# Fitting an antibody to the sheet of ribosomal protein bS6

An exposed beta sheet poses a mixed chemical problem. On this face of small ribosomal subunit protein bS6 from Chloroflexota, leucines and aromatic rings lie among arginines and glutamates, so a binder has to cover greasy patches while accommodating the charges beside them.

The target sequence is: MNGANERQYELVYILRPQLDEAGINSFDARLCEAITAQGGHDIATELWGKRTLAYPINRQYEGYYILHRFQMPPTGTEEVERLLRYSEDVMRFLLMRRDE

The starting antibody Fv is: VH: QVQLVQSGAEVKKPGSSVKVSCKASGYSFTLAFIHWVRQAPGQGLEWMGIINDLLALLYYNQRFKGRVTITADESTSTAYMELSSLRSEDTAVYYCARQEIFEPEDVYWGQGTLVTVSS VL: DIVMTQTPLSLSVTPGQPASISCRSSQSLLNIFGKNNLHWYLQKPGQSPQLLIYKASNRVSGVPDRFSGSGSGTDFTLKISRVEAEDVGVYYCMQSRQEPYTFGQGTKLEIK

The predicted pose of the binder on its target:
């Protein structure tokens, strides 16, 4: 592991509102495992919770908002984004590098 | 440093509308939640709503029964709060507050805008 | 709506003495990730509110360590170990557990 290659990332993602606590925790655990598998660490998590949407996304008017901050090599972003993009539970996400 | 500058004080008649602006500088507007909070004279704080267009977040406190509209213009880094069908009890100082999405403890407040509703 | 109840509504404190403010919510503010969505604000005379404590017990950078927050679920406390003249103003608790966000009634702190 080479700390000189790591960058700080910020992620917010929105889960479909029909998920219960177990579903939210299960997806979040899978996501954190994927981040860790890409060399990610120091994952800080914040739950904003179920929120009303300004406009519908995937015909949903609510969503669960979850925020992550973590450090990871930039080479890991493609795999993390792929997991988010192809999950049926994820309505929207934004992955940003902190210095951008 | 983030600075929020709000539009100036207004005097309004009952039944009219007011639109208060809140201009942010120094940070990306899309990476923040904008809250609106009011405070009637000698009273406490009352939360009115929240907006972030990028994350599709918009909520209006139902106590205002559809009289409040909150919008944002990313090109000018300006948020707006419009309150319609004004009543005397809407006399208050109206604040905007900018909360960083990824550092939610970083909250910056505008200077406040006094709106006086009198006949 | 979650109702936030503060006690006392007013405090008059001799400089150097401690102060304690209670905040109770009508529903638990604890989320499924184990965080309390309870925050403390101070509004000094003539100023906009400023955040002091977030998530029940975390001081905002620059807030003196004489301020501390505690509690969980529905019962929360803000303590000032030694009140100073600059601490005067109105203290509000606020919940962000669910919309609409709500504030307590405020506690006015004065120096006697």
């Amino acid at each position: 592991m080479n700390g000189a290659n790591e960058r700080q990332y910020e992620l917010v993602y929105i889960l479909r509102p029909q998920l219960d606590e177990a579903g939210i925790n299960s997806f979040d655990a899978r996501l954190c495992e994927a981040i860790t598998a890409q060399g990610g660490h120091d994952i800080a998590t914040e739950l904003w919770g179920k929120r009303t949407l300004a406009y519908p996304i995937n015909r949903q008017y609510e969503g669960y908002y979850i925020l992550h901050r973590f450090q990871m090599p930039p080479t890991g972003t493609e795999e993390v984004e792929r997991l988010l993009r192809y999950s049926e539970d994820v309505m929207r996400f934004l992955l940003m590098r902190r210095d951008e | 440093q983030v600075q929020l500058v709000q539009s100036g004080a207004e005097v309004k008649k009952p039944g009219s509308s007011v639109k208060v602006s809140c201009k942010a500088s120094g940070y990306s507007f899309t990476l923040a939640f904008i809250h609106w909070v009011r405070q009637a004279p000698g009273q406490g704080l009352e939360w009115m709503g929240i907006i972030n267009d990028l994350l599709a977040l918009l909520y209006y406190n139902q106590r205002f029964k559809g009289r409040v509209t909150i919008t944002a213009d990313e090109s000018t880094s300006t948020a707006y709060m419009e309150l319609s069908s004004l009543r005397s009890e809407d006399t208050a100082v109206y604040y905007c507050a900018r909360q960083e999405i990824f550092e939610p403890e970083d909250v910056y407040w505008g200077q406040g805008t006094l709106v006086t509703v009198s006949s | 709506d979650i109702v936030m109840t503060q006690t006392p509504l007013s405090l008059s404190v001799t400089p150097g003495q401690p102060a304690s403010i209670s905040c109770r919510s009508s529903q638990s503010l604890l989320n499924i990730f184990g965080k309390n969505n309870l925050h403390w604000y101070l509004q000094k005379p003539g100023q906009s509110p400023q955040l002091l404590i977030y998530k029940a017990s975390n001081r905002v950078s620059g807030v003196p360590d004489r301020f501390s927050g505690s509690g969980s679920g529905t019962d929360f406390t803000l303590k000032i170990s030694r009140v100073e003249a600059e601490d005067v103003g109105v203290y509000y608790c606020m919940q962000s557990r669910q919309e609409p966000y709500t504030f307590g009634q405020g506690t006015k702190l004065e120096i006697k």

HC and LC mark the binder's heavy and light chains, whose binding loops are the CDRs. Numbering runs sequentially along each chain. Every structure and outcome here is a computed prediction, and none comes from a lab measurement. Each variant is built on, and compared with, the best design so far, called the current lead.

Variant 1. The LC Ile32 to Asn variant is predicted to bind about as strongly as the starting design. In CDR-L1, the isoleucine rests against target Glu21 and Ile24 on a helix and Leu47 on a strand. Asparagine finds no lasting partner, and neighboring LC Phe33 loses target Ile66, while HC Leu57 picks up target Tyr65. These losses seem either affordable or offset, and the isoleucine stays.

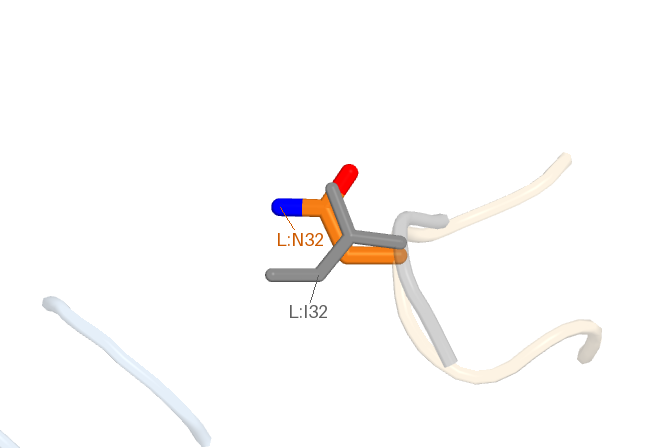
LC Ile32 to Asn, with the old binder overlaid on the new pose; close-ups show the old side chain in gray, the new one in orange and any nearby target residues in blue. The close-ups each come from a single predicted structure, whose polar contacts are dashed; a bond that most other predictions lack is treated as absent in the text.

Variant 2. With LC Glu99 to Gln, the modelled binder holds the target about as tightly. This CDR-L3 glutamate forms a salt bridge with target Arg51, whereas glutamine, similar in shape but neutral, simply lies against it. HC Leu57 again gains target Tyr65. The charge appears dispensable, but the current lead is unchanged.

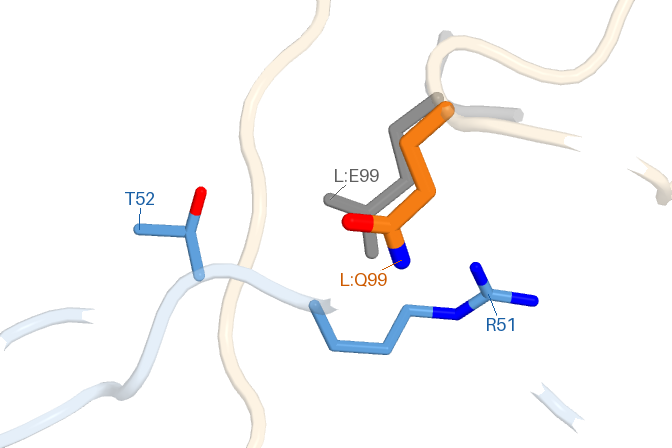
LC Glu99 to Gln beside target Arg51 and Thr52.

Variant 3. Change HC Ala56 to Val and predicted binding gets stronger. The CDR-H2 alanine touches target Tyr55 and shares a backbone hydrogen bond with target Ala54. Valine keeps both, adds packing against target Leu53, Ala54, Ile57 and Arg92, and hydrogen bonds through its backbone to target Tyr65, which HC Leu57 also contacts. Its branched side chain probably fills a largely nonpolar recess that alanine leaves open. This becomes the current lead.

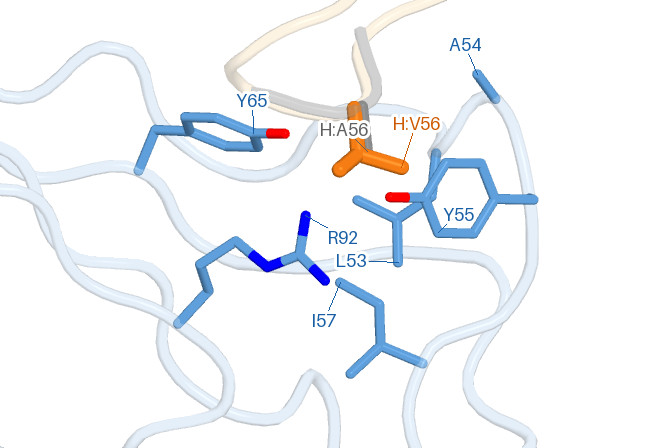
HC Ala56 to Val among target Leu53, Ala54, Tyr55, Ile57, Tyr65 and Arg92.

Variant 4. For LC Ser96 to Thr, computed binding is level with the current lead. Both residues hydrogen bond to target Arg51 through the CDR-L3 backbone, which may be why an extra methyl group on the side chain matters little. Serine is retained.

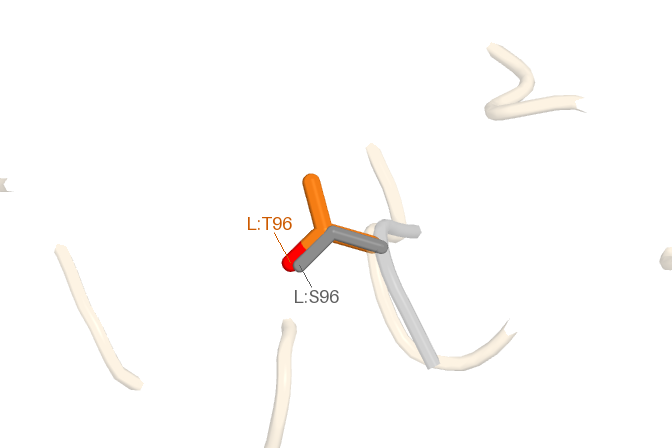
A close view of LC Ser96 to Thr.

Variant 5. With HC Phe33 to Tyr, the binder is predicted to hold the target far less tightly. The CDR-H1 phenylalanine lies against target Trp48 on the sheet. The variant cannot be placed reliably on the target, so its contacts are unknown. One plausible reading is that this spot has neither room nor a partner for the added hydroxyl. Phenylalanine stays.

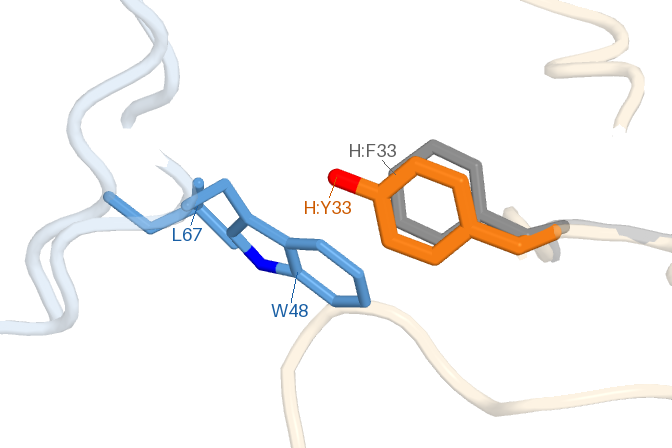
HC Phe33 to Tyr, overlaid on the earlier design's pose, with target Trp48 and Leu67.

Variant 6. Switch LC Glu99 to Met and the result is a much weaker predicted binder. In the current lead, the glutamate leans on target Arg51 and hydrogen bonds to both the backbone and side chain of target Thr52. Methionine yields no trustworthy binding geometry and is dropped. Since glutamine is tolerated in the starting design, the position probably needs a polar, hydrogen-bonding tip more than a charge.

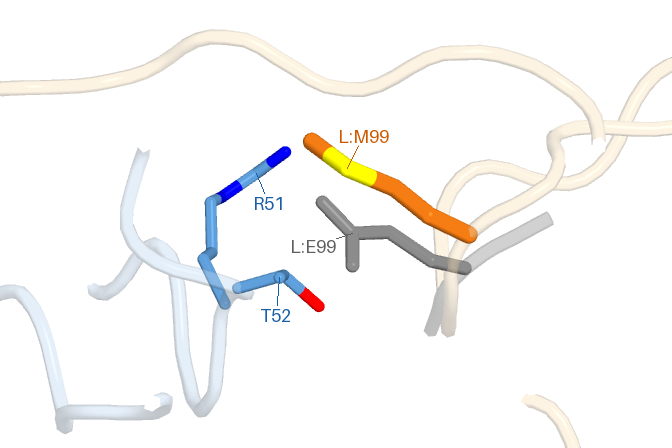
LC Glu99 to Met near target Arg51 and Thr52.

Variant 7. The HC Val56 to Met variant is expected to bind less strongly than the current lead. Methionine preserves the backbone bond to target Ala54 and still meets Tyr55, Ile57 and Arg92, but gives up packing against Leu53 and Ala54 and the bond to Tyr65. A new backbone hydrogen bond from LC Arg97 to target Arg51 apparently does not compensate. A long, flexible chain seems to fit this recess less well than compact valine, which remains.

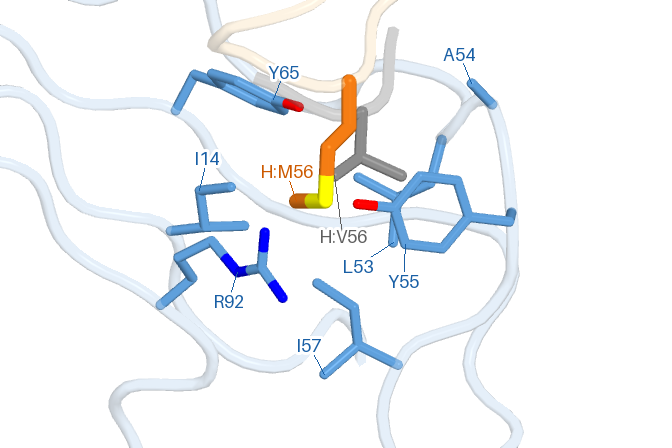
HC Val56 to Met with target Ile14, Leu53, Ala54, Tyr55, Ile57, Tyr65 and Arg92.

Variant 8. With HC Leu58 to Trp and LC Gln98 to Leu together, modelled binding is far weaker. The CDR-H2 leucine sits against target Ala54, while the CDR-L3 glutamine only grazes target Arg51. The new complex is too uncertain to read contacts from. Tryptophan may crowd the target loop, but its effect cannot be separated from that of the LC substitution. Neither is kept.

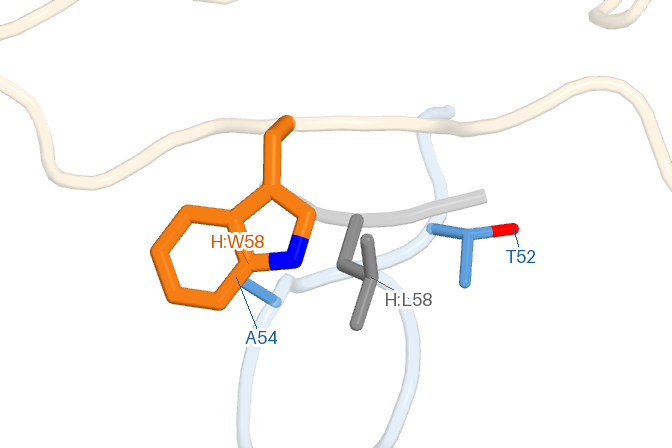
HC Leu58 to Trp beside target Thr52 and Ala54.

Variant 9. Change HC Phe33 to Arg and predicted binding falls sharply. A flexible, charged side chain replaces the ring that meets target Trp48, and no dependable complex emerges. Taken with the tyrosine result, this suggests that the spot favors a wholly nonpolar ring. The current lead stands.

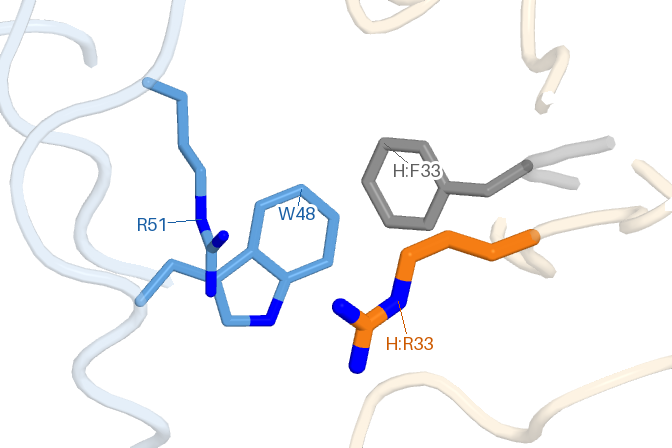
HC Phe33 to Arg with target Trp48 and Arg51.

Variant 10. The HC Glu103 to Tyr variant is predicted to bind far more strongly than the current lead. The CDR-H3 glutamate forms salt bridges with target Arg69 and Arg98. Tyrosine instead packs against both and hydrogen bonds to Arg98, while HC Ile50 gains contact with target Trp48. An aromatic ring can pair well with arginine's flat, charged end, and it costs less to pull out of water than a carboxylate. The substitution may also relieve repulsion from target Glu10, which lies near the glutamate in the starting design. Tyrosine is carried forward.

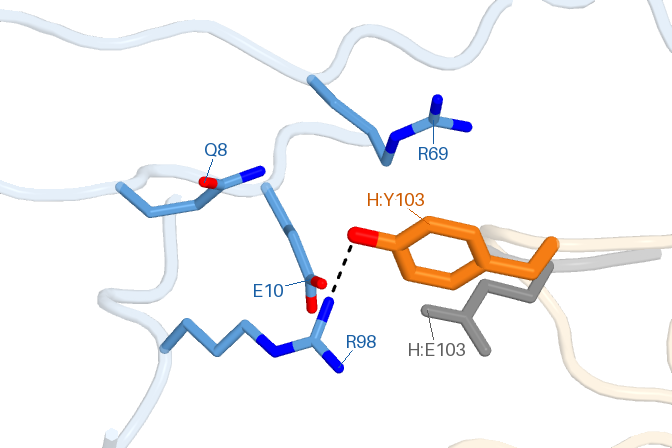
HC Glu103 to Tyr among target Gln8, Glu10, Arg69 and Arg98.

Variant 11. With HC Leu58 to Phe, the computed grip on the target loosens. The ring contacts target Ala54 just as leucine does, gaining no new partner, and LC Glu99 loses its hydrogen bond to the backbone of target Thr52. Extra bulk may disturb the fit along this loop, which would also agree with the tryptophan-containing variant. Leucine stays.

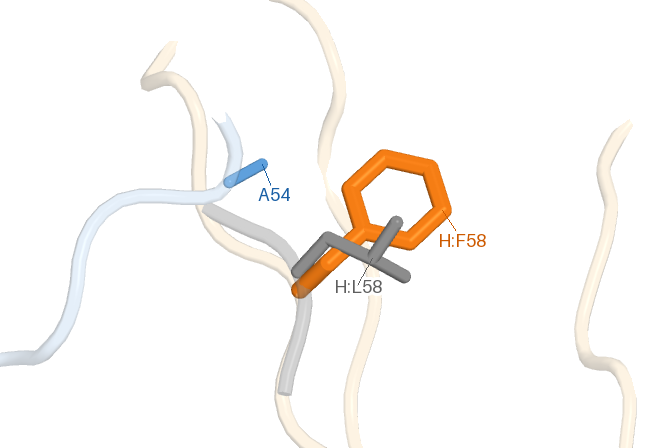
HC Leu58 to Phe next to target Ala54.

Variant 12. Combine HC Val56 to Ile with HC Tyr103 to Asp and the binder ends up weaker in the prediction. Isoleucine retains valine's contacts in the current lead and adds target Arg92 and a backbone bond to target Tyr65. Aspartate trades tyrosine's packing for salt bridges with target Arg69 and Arg98, and HC Phe102 stops packing against Arg69. The earlier comparison with glutamate makes aspartate the likelier cause, though neither substitution is tested alone. Both are set aside.

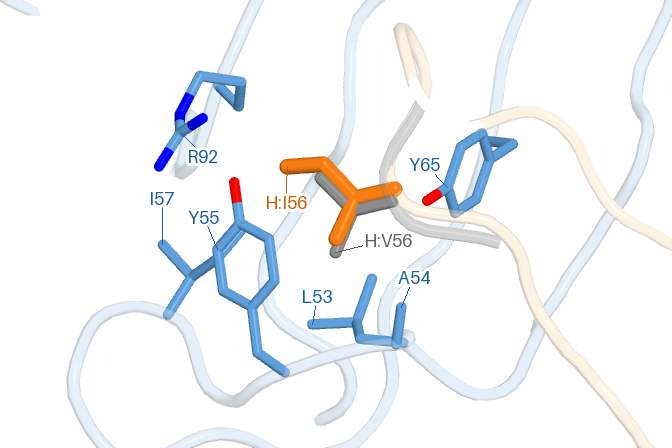
HC Val56 to Ile among target Leu53, Ala54, Tyr55, Ile57, Tyr65 and Arg92.

Variant 13. The variant pairing HC Ala32 to Ser with HC Ile101 to Val is predicted to bind more strongly than the current lead. HC position 32, in CDR-H1, has no persistent target contact before or after. In CDR-H3, isoleucine brushes target Leu67, and valine brushes both Leu67 and Trp48. Nearby, HC Glu100 gains a salt bridge to target Arg98 as HC Tyr103 loses its hydrogen bond to it. The loop may settle differently, but the direct contacts do not explain the gain, and neither substitution can claim it alone. Both join the current lead.

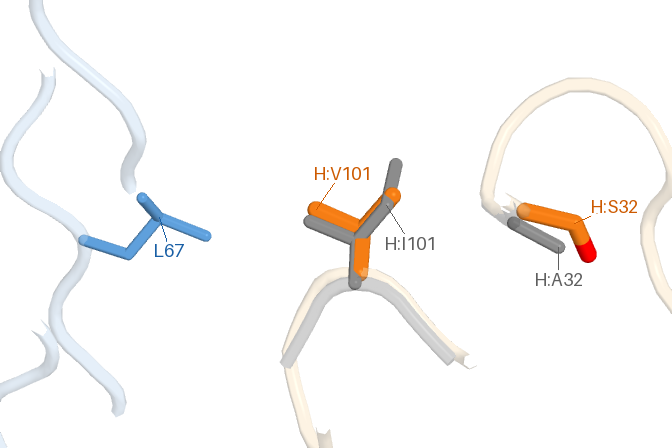
HC Ile101 to Val and HC Ala32 to Ser, with target Leu67.

Variant 14. With HC Thr30 to Ser, the binder is expected to hold on about as tightly. Neither residue steadily engages the target from this CDR-H1 position, so the missing methyl group probably has little to affect. Threonine is kept.

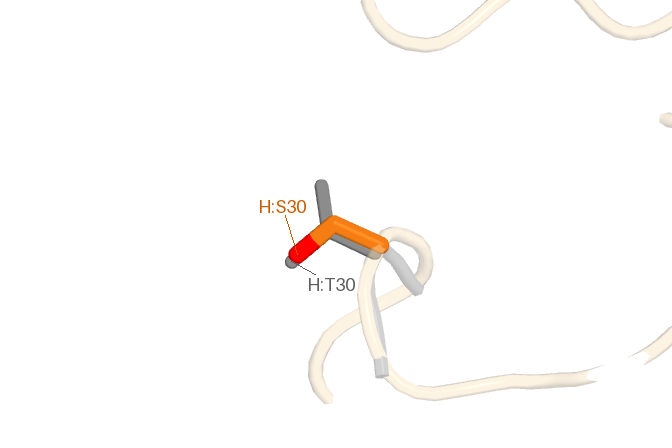
A close view of HC Thr30 to Ser.

Variant 15. Switch LC Asn37 to Asp and predicted binding stays much the same. The CDR-L1 asparagine makes no stable target contact, and aspartate only skims target Leu47. The new charge gains no evident partner, and the substitution is not adopted.

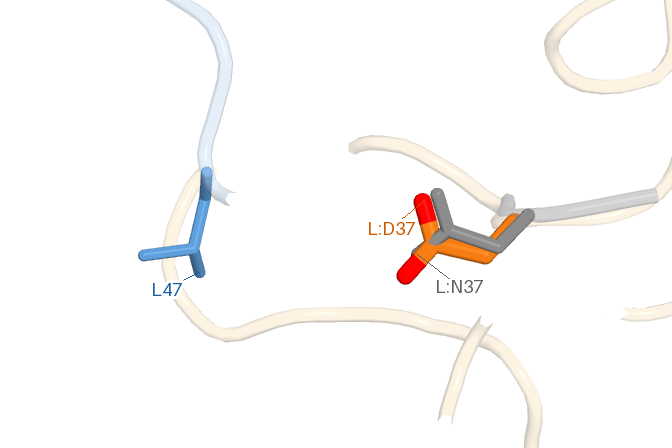
LC Asn37 to Asp near target Leu47.

The best design overall is variant 13, which carries HC Ala32 to Ser, HC Ala56 to Val, HC Ile101 to Val and HC Glu103 to Tyr. It is predicted to bind far more strongly than the start, and its interface is modelled with confidence.

Its sequence is: VH: QVQLVQSGAEVKKPGSSVKVSCKASGYSFTLSFIHWVRQAPGQGLEWMGIINDLLVLLYYNQRFKGRVTITADESTSTAYMELSSLRSEDTAVYYCARQEVFYPEDVYWGQGTLVTVSS VL: DIVMTQTPLSLSVTPGQPASISCRSSQSLLNIFGKNNLHWYLQKPGQSPQLLIYKASNRVSGVPDRFSGSGSGTDFTLKISRVEAEDVGVYYCMQSRQEPYTFGQGTKLEIK

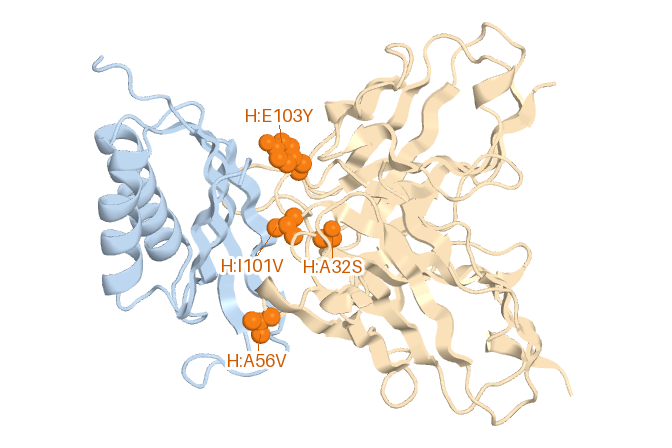
The whole final complex, with the target pale blue, the binder pale orange and the side chains that differ from the start as orange spheres.

The predictions favor a binder that covers this sheet with closely fitted nonpolar side chains. HC Phe33 meets target Trp48, and HC Phe102 spreads over target Val12, Leu67, Met96 and their neighbors, although that second ring is never varied. Along the target loop around Ala54, compact, branched valine suits HC position 56 better than alanine or methionine, and leucine suits HC position 58.

At the target's arginines, the preferred chemistry depends on the setting. Target Arg69 and Arg98 favor tyrosine at HC position 103, with HC Glu100 supplying a salt bridge from nearby. Target Arg51 and Thr52 favor a polar side chain, glutamate or glutamine, at LC position 99. The predictions argue against a hydroxyl or positive charge at HC position 33, aromatic bulk at HC position 58, an acid at HC position 103, and methionine at either HC position 56 or LC position 99.